# Nanobody mutations against the self-protective colicin-like immunity protein

The nanobody covers a surface of the self-protective colicin-like immunity protein formed by helices and adjoining loops, where nonpolar side chains lie among acidic, basic and polar ones. All structures and binding effects described here are computed, so experiments could tell a different story.

Target sequence: MSTITNGKLEDYAFLSNLYIDESYPKPLVCRAKAILDRLCLQLETNPPADLQEFYKRTHAATLEFNDLEEDFEEQGCEIDSTARENILSDLLTIAKAYGYPNADPEELISPREW

Starting nanobody: QVQLVETGGGLVQPGGSLRLSCTASGFTISNFSMNWVRQAPGKGLEWLSGIIGPDGFAYYADSVKGRFTISRDNAKNTLYLQMNSLQPDDTAVYFCAKGGLSLRSLGRNPKDKIYWGQGTQVTVSS

This is the structural model for those sequences.
């Protein structure tokens, strides 16, 4: 399994607010973290050519979060405002780490259903 | 529990400047999107600016870009709006808001829980 090598993310914990909150089941939080890990690995192995291609990558990750939301709901929780804010905050950190510090927060997650 | 208190409003002449403050209690502002919104007399809410993320990514409505600057002081748990080049049509009640992520479309996502301050009046008049 490949690991993220970007030094700006070396000590960064994805979804830390969800992980410490017992109202979010740990297996689901781990799957959510994996979405962000795969995004970073993809960006490292196949760097986007420009901001628009970068958005396509965050859109794909957002669609994975759309699918995961159904599993949250089945366990009596949801991607609520707290979870949404943590996901977006992490995506902004990823954008900065990979050279897109001015990415538009609405565009990063525009295809979300949460 | 969650409280947002705006200060710094007042009367200013056209071309003048004001700095609004919003002191938050009951939560840590760096963990949430924070926003400034205004309501002019007889009008609906207009989103102005937001700040989000640990590094404080700031973004603005086109109507205020270049004139207004959002910032925060995490140690004081306080959000700011520096307003320059004020004109009469900037006259409004200005609100601080916690949350409201998809931010230019205030209140459209029913899953967004938005907390509002009481607002502070800004009047731009000669």
């Amino acid at each position: 399994m490949s690991t993220i090598t970007n030094g700006k993310l070396e000590d960064y914990a994805f979804l830390s607010n969800l992980y410490i909150d017992e109202s979010y089941p740990k297996p689901l939080v781990c799957r959510a973290k994996a979405i962000l890990d795969r995004l970073c690995l993809q960006l490292e192995t196949n760097p986007p050519a420009d901001l628009q291609e970068f958005y396509k990558r965050t859109h794909a990750a957002t669609l994975e979060f759309n699918d995961l939301e159904e599993d949250f709901e089945e366990q009596g929780c949801e991607i609520d405002s707290t979870a949404r804010e943590n996901i977006l905050s992490d995506l902004l950190t990823i954008a900065k780490a990979y050279g897109y510090p001015n990415a538009d927060p609405e565009e990063l997650i525009s295809p979300r259903e949460w | 529990q969650v409280q947002l208190v705006e200060t710094g409003g007042g009367l200013v002449q056209p071309g003048g400047s004001l700095r609004l403050s919003c002191t938050a209690s009951g939560f840590t502002i760096s963990n949430f999107s924070m926003n400034w919104v205004r309501q002019a007399p007889g009008k609906g809410l207009e989103w102005l600016s937001g700040i989000i993320g640990p590094d404080g990514f700031a973004y603005y409505a086109d109507s205020v870009k270049g004139r207004f600057t959002i910032s925060r002081d995490n140690a004081k748990n306080t959000l700011y709006l520096q307003m320059n080049s004020l004109q009469p049509d900037d006259t409004a009640v200005y609100f601080c808001a916690k949350g409201g992520l998809s931010l230019r479309s205030l209140g459209r996502n029913p899953k967004d829980k938005i907390y509002w301050g009481q607002g502070t009046q800004v009047t731009v008049s000669s």

Numbering is sequential along each chain, rather than by an antibody scheme. Each round mutates the current lead, initially the starting nanobody.

## Round 1: Leu101→Ile

Leu101→Ile, in CDR3, is predicted to be neutral. Leucine lies against target Arg84 and Leu88; isoleucine keeps Leu88 but trades Arg84 for Pro105. Binder Lys111 also meets target Trp114, and binder Asp112 pairs with target Arg112, without net benefit. Leucine stays.

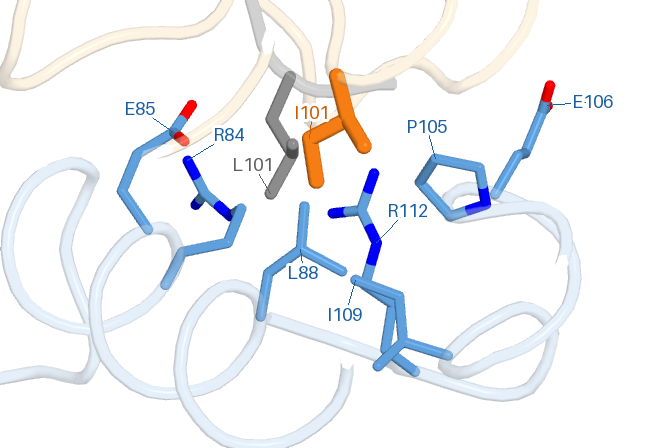
Leu101→Ile near target Arg84, Leu88 and Pro105, with the old side chain gray, the new one orange and target residues blue. The close-ups each come from a single predicted structure, whose polar contacts are dashed; the text follows the consensus of the predictions, so the two can differ.

## Round 2: Asn109→Asp

Predicted binding is essentially unchanged by Asn109→Asp in CDR3. Asparagine only grazes target Arg84, Arg112 and Trp114, whereas aspartate forms a salt bridge with Arg112. The cost of stripping water from the charges may cancel their attraction. The mutation is not kept.

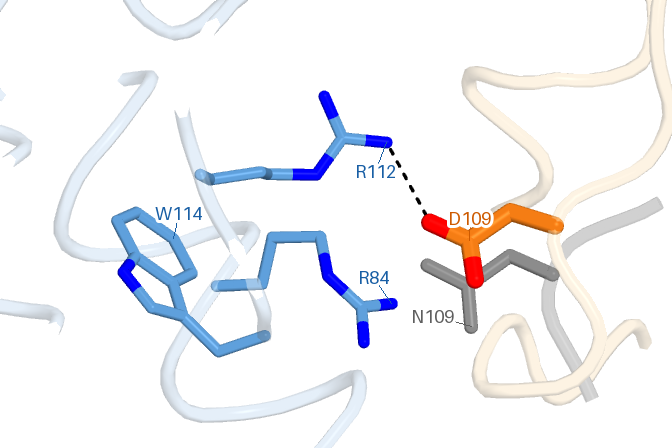
Asn109→Asp with target Arg84, Arg112 and Trp114.

## Round 3: Leu101→Trp

The Leu101→Trp variant is predicted to bind about as tightly as the current lead. The indole gives up target Arg84, retains Leu88 and reaches Pro105, Glu106 and Ile109. There appears to be room for a large ring but no reward for it, so leucine remains.

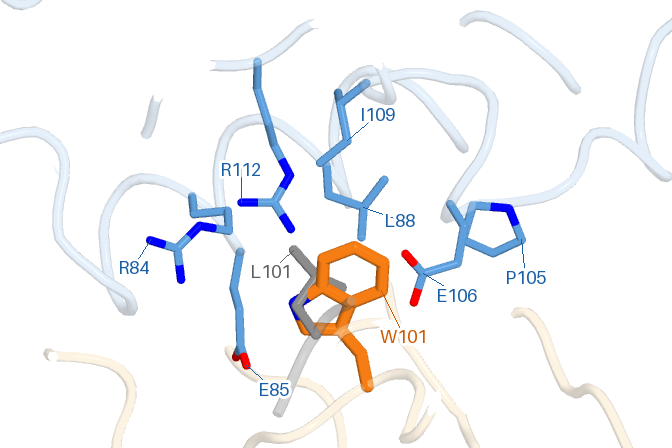
Leu101→Trp with target Arg84, Leu88, Pro105, Glu106 and Ile109.

## Round 4: Phe32→Thr

In CDR1, Phe32→Thr is predicted to be neutral. The ring's glancing contact with target Thr82 and Glu85 gives way to a hydrogen bond to Glu85, perhaps worth little more than the bonds to water it replaces. Phenylalanine is retained.

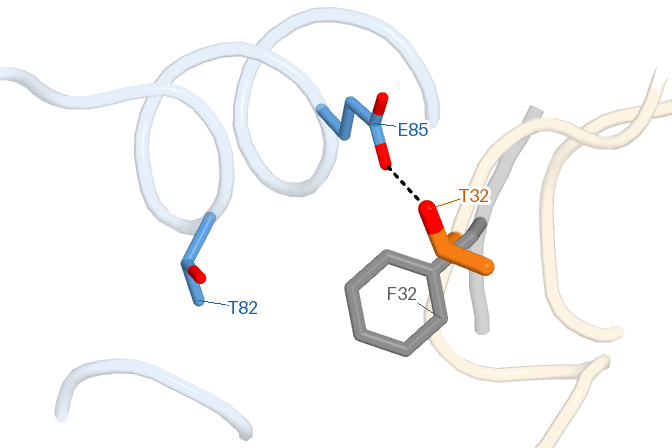
Phe32→Thr beside target Thr82 and Glu85.

## Round 5: Ser102→Lys

With Ser102→Lys in CDR3, the nanobody is predicted to bind more weakly, so serine stays. Serine just brushes target Glu106, which might seem to invite a positive charge. The variant cannot be placed reliably on the target, leaving crowding or repulsion from nearby target Arg112 as conjecture.

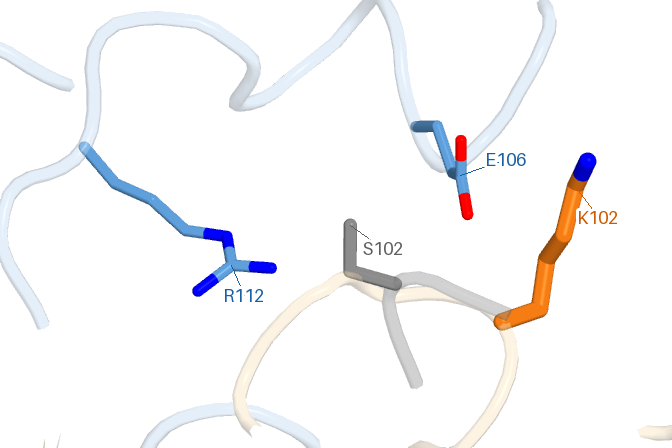
Ser102→Lys with target Glu106 and Arg112.

## Round 6: Leu101→Gly

Leu101→Gly is predicted to be deleterious and is dropped. It removes the side chain resting on target Arg84 and Leu88, and the resulting binding mode is uncertain. Since isoleucine and tryptophan are both tolerated, this position probably needs nonpolar bulk, or less backbone freedom than glycine allows.

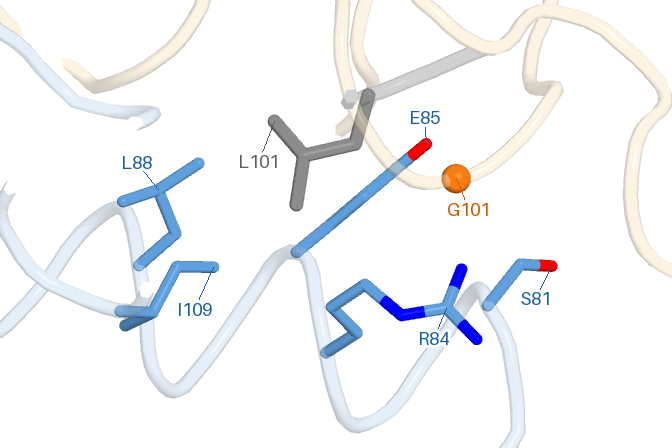
Leu101→Gly with target Arg84, Glu85, Leu88 and Ile109.

## Round 7: Gly99→Thr

Weaker binding is predicted for Gly99→Thr, at the base of CDR3. Glycine makes only marginal contact with target Glu85, and the variant yields no trustworthy complex to compare. A branched side chain may crowd the loop or alter its conformation. The starting nanobody remains the current lead.

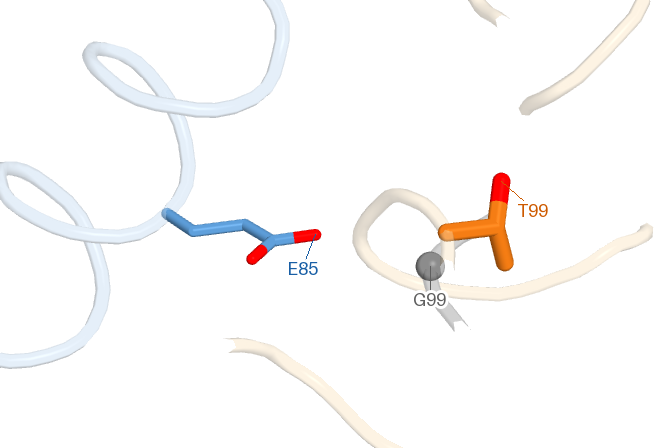
Gly99→Thr beside target Glu85.

## Round 8: Asp55→Glu

The CDR2 variant Asp55→Glu is predicted to bind much more tightly and becomes the current lead. Aspartate scarcely reaches target Lys96, while glutamate lies against target Thr93 and hydrogen-bonds to it. The charge is the same, so the reach of the extra methylene is the likely cause.

The whole nanobody may also seat better: its Asn31 gains a hydrogen bond to target Asn17, and its Phe32 and Ile52 settle against target Thr82 and Pro105, respectively.

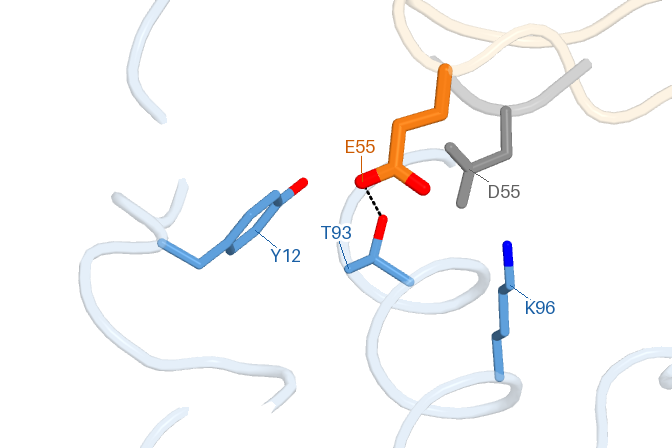
Asp55→Glu with target Tyr12, Thr93 and Lys96.

## Round 9: Lys111→Glu

Lys111→Glu, a charge reversal in CDR3, is predicted to be strongly deleterious. Lysine lies along target Glu113 and Trp114 and hydrogen-bonds to the Glu113 backbone, while its own backbone bonds to target Arg84. Glutamate loses all this and ends up near target Glu78.

Binder Arg108 also approaches target Arg112, which loses its salt bridge to binder Asp112. Lost anchoring and repulsion between like charges plausibly combine, and lysine stays.

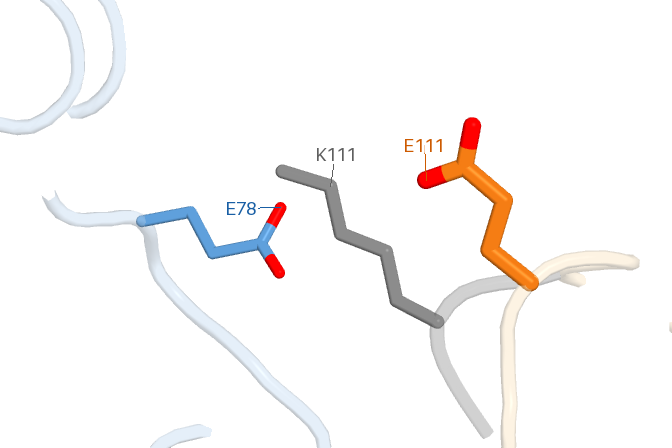
Lys111→Glu with target Glu78, the old binder superimposed on the new pose.

## Round 10: Phe32→Pro

Phe32→Pro weakens predicted binding and is set aside. In the current lead the ring covers target Ser81, Thr82 and Glu85; proline merely skims Glu85, and binder Asn31 loses its bond to target Asn17. Threonine was tolerated in the earlier background, so proline's backbone constraint may matter as much as the missing phenyl group.

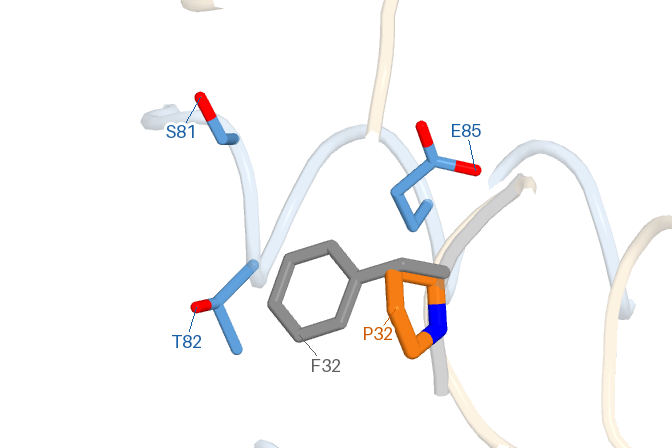
Phe32→Pro with target Ser81, Thr82 and Glu85.

## Round 11: Ser33→Thr

Ser33→Thr in CDR1 is predicted to be beneficial and joins Glu55 in the current lead. Either residue hydrogen-bonds to target Glu85 through backbone and side chain. Elsewhere, binder Leu101 gains contact with target Pro105 as binder Ser102 leaves target Glu106. The contacts do not clearly explain the gain, though the added methyl may steady the hydroxyl.

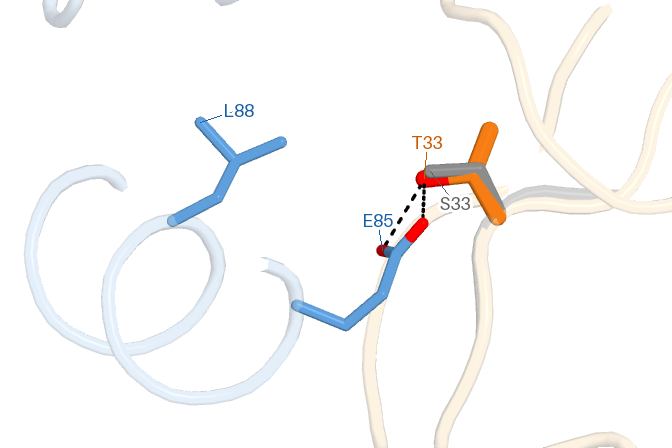
Ser33→Thr with target Glu85 and Leu88.

## Round 12: Asn31→Tyr

The CDR1 variant Asn31→Tyr is predicted to bind more weakly. Tyrosine leans on target Asn17 where asparagine made a hydrogen bond, and binder Ser105 loses its bond to target Glu106. Bulk seems a poor substitute for pairing the amides, so asparagine stays.

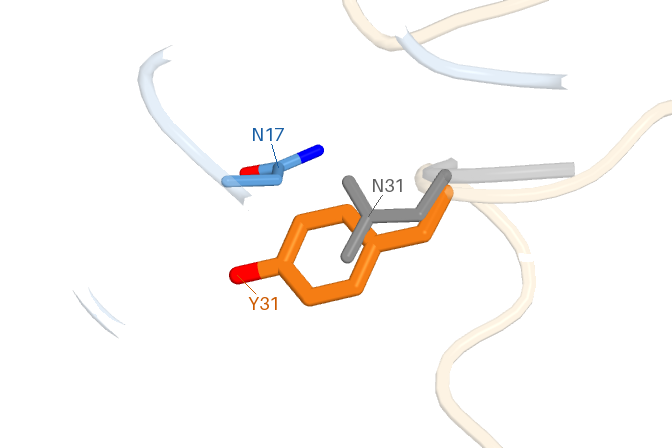
Asn31→Tyr beside target Asn17.

## Round 13: Phe57→Thr

A large loss of predicted binding follows Phe57→Thr in CDR2. Phenylalanine spans target Leu92, Thr93 and Lys96, on neighboring helical turns. Threonine offers only a hydrogen bond to Lys96, apparently too little to repay the lost packing, and is discarded.

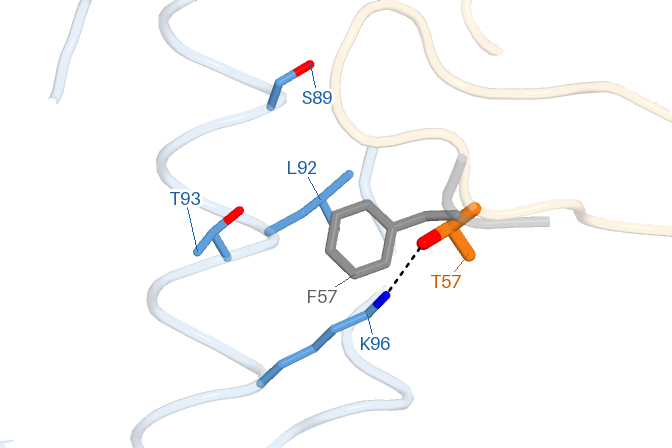
Phe57→Thr with target Ser89, Leu92, Thr93 and Lys96.

## Round 14: Phe57→Ile

Phe57→Ile is predicted to be strongly deleterious as well. Of the ring's target partners, isoleucine keeps only Leu92, and the bond from binder Asn31 to target Asn17 disappears. Together with the threonine result, this suggests that the ring's breadth matters beyond hydrophobicity, or that β-branching fits poorly here. Phenylalanine stays.

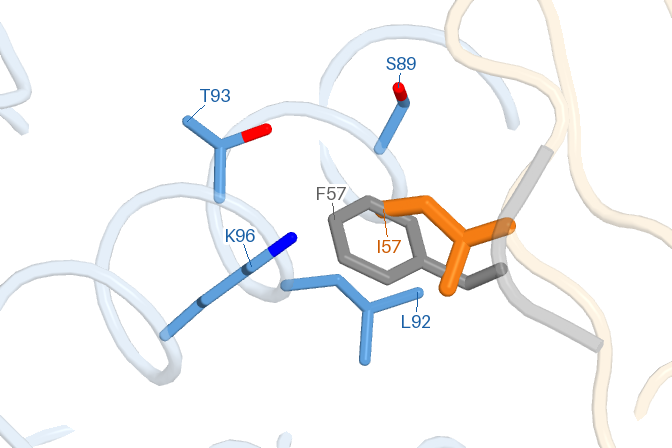
Phe57→Ile with target Ser89, Leu92, Thr93 and Lys96.

## Round 15: Arg104→Lys

With Arg104→Lys in CDR3, the nanobody is predicted to bind much more weakly, so arginine is retained. The local contacts do not explain this: arginine hardly meets target Glu106 in the current lead, whereas lysine rests against it and forms a salt bridge with target Asp104. The cost may lie farther away, where binder Phe32 and Phe57 lose contact with target Thr82 and Lys96, respectively.

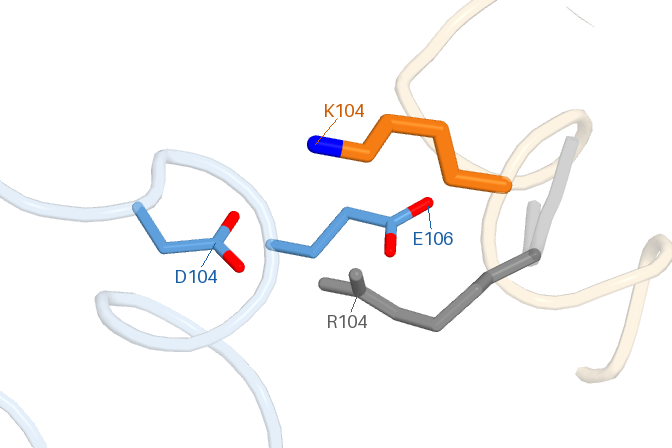
Arg104→Lys with target Asp104 and Glu106.

## Round 16: Asn109→His

The Asn109→His variant is predicted to bind more tightly and becomes the current lead. Asparagine sits at the fringe of target Arg112 and Trp114; histidine lies against Arg112 and hydrogen-bonds to its backbone. That fit may be worth more than the charge pairing aspartate offered in the starting background.

Other contacts shift too. Binder Leu101 exchanges target Pro105 for Arg84, the backbone of binder Arg104 bonds to target Glu106, and binder Asp112 loses its salt bridge with target Arg84.

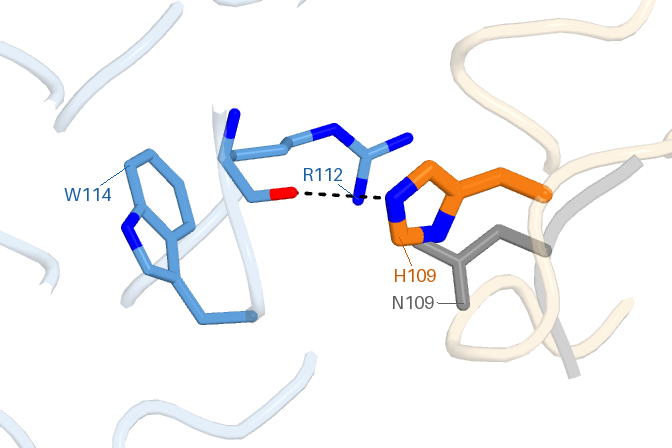
Asn109→His with target Arg112 and Trp114.

## Ser33→Thr + Asp55→Glu + Asn109→His

The best design overall carries Ser33→Thr + Asp55→Glu + Asn109→His. It is predicted to bind much more tightly than the start, and its interface is modelled with confidence.

Final nanobody: QVQLVETGGGLVQPGGSLRLSCTASGFTISNFTMNWVRQAPGKGLEWLSGIIGPEGFAYYADSVKGRFTISRDNAKNTLYLQMNSLQPDDTAVYFCAKGGLSLRSLGRHPKDKIYWGQGTQVTVSS

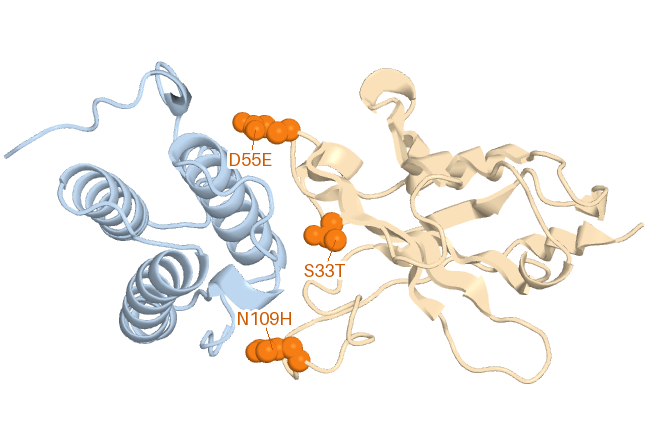
The whole final complex, with the target pale blue, the binder pale orange and its Thr33, Glu55 and His109 side chains as orange spheres.

## What this target wants from a binder

The predictions favor nonpolar cover over target Leu88, Leu92 and Pro105, supplied by binder Ile52, Phe57, Tyr59 and Leu101. Position 57 does best with its aromatic ring, whereas position 101 accepts leucine, isoleucine or tryptophan.

Around that patch, they favor polar groups of suitable reach and shape: binder Asn31 for target Asn17, binder Thr33 for target Glu85, and binder Glu55 for target Thr93. In CDR3 they prefer histidine at 109 against target Arg112, lysine at 111 against target Trp114, and arginine at 104 beside target Asp104 and Glu106.

On the binder, the predictions disfavor glycine at 101, proline at 32, a negative charge at 111, and the larger side chains tried at 31, 99 and 102. A new salt bridge alone is a poor guide to predicted affinity here, and even a mutation that preserves charge can shift it greatly in either direction.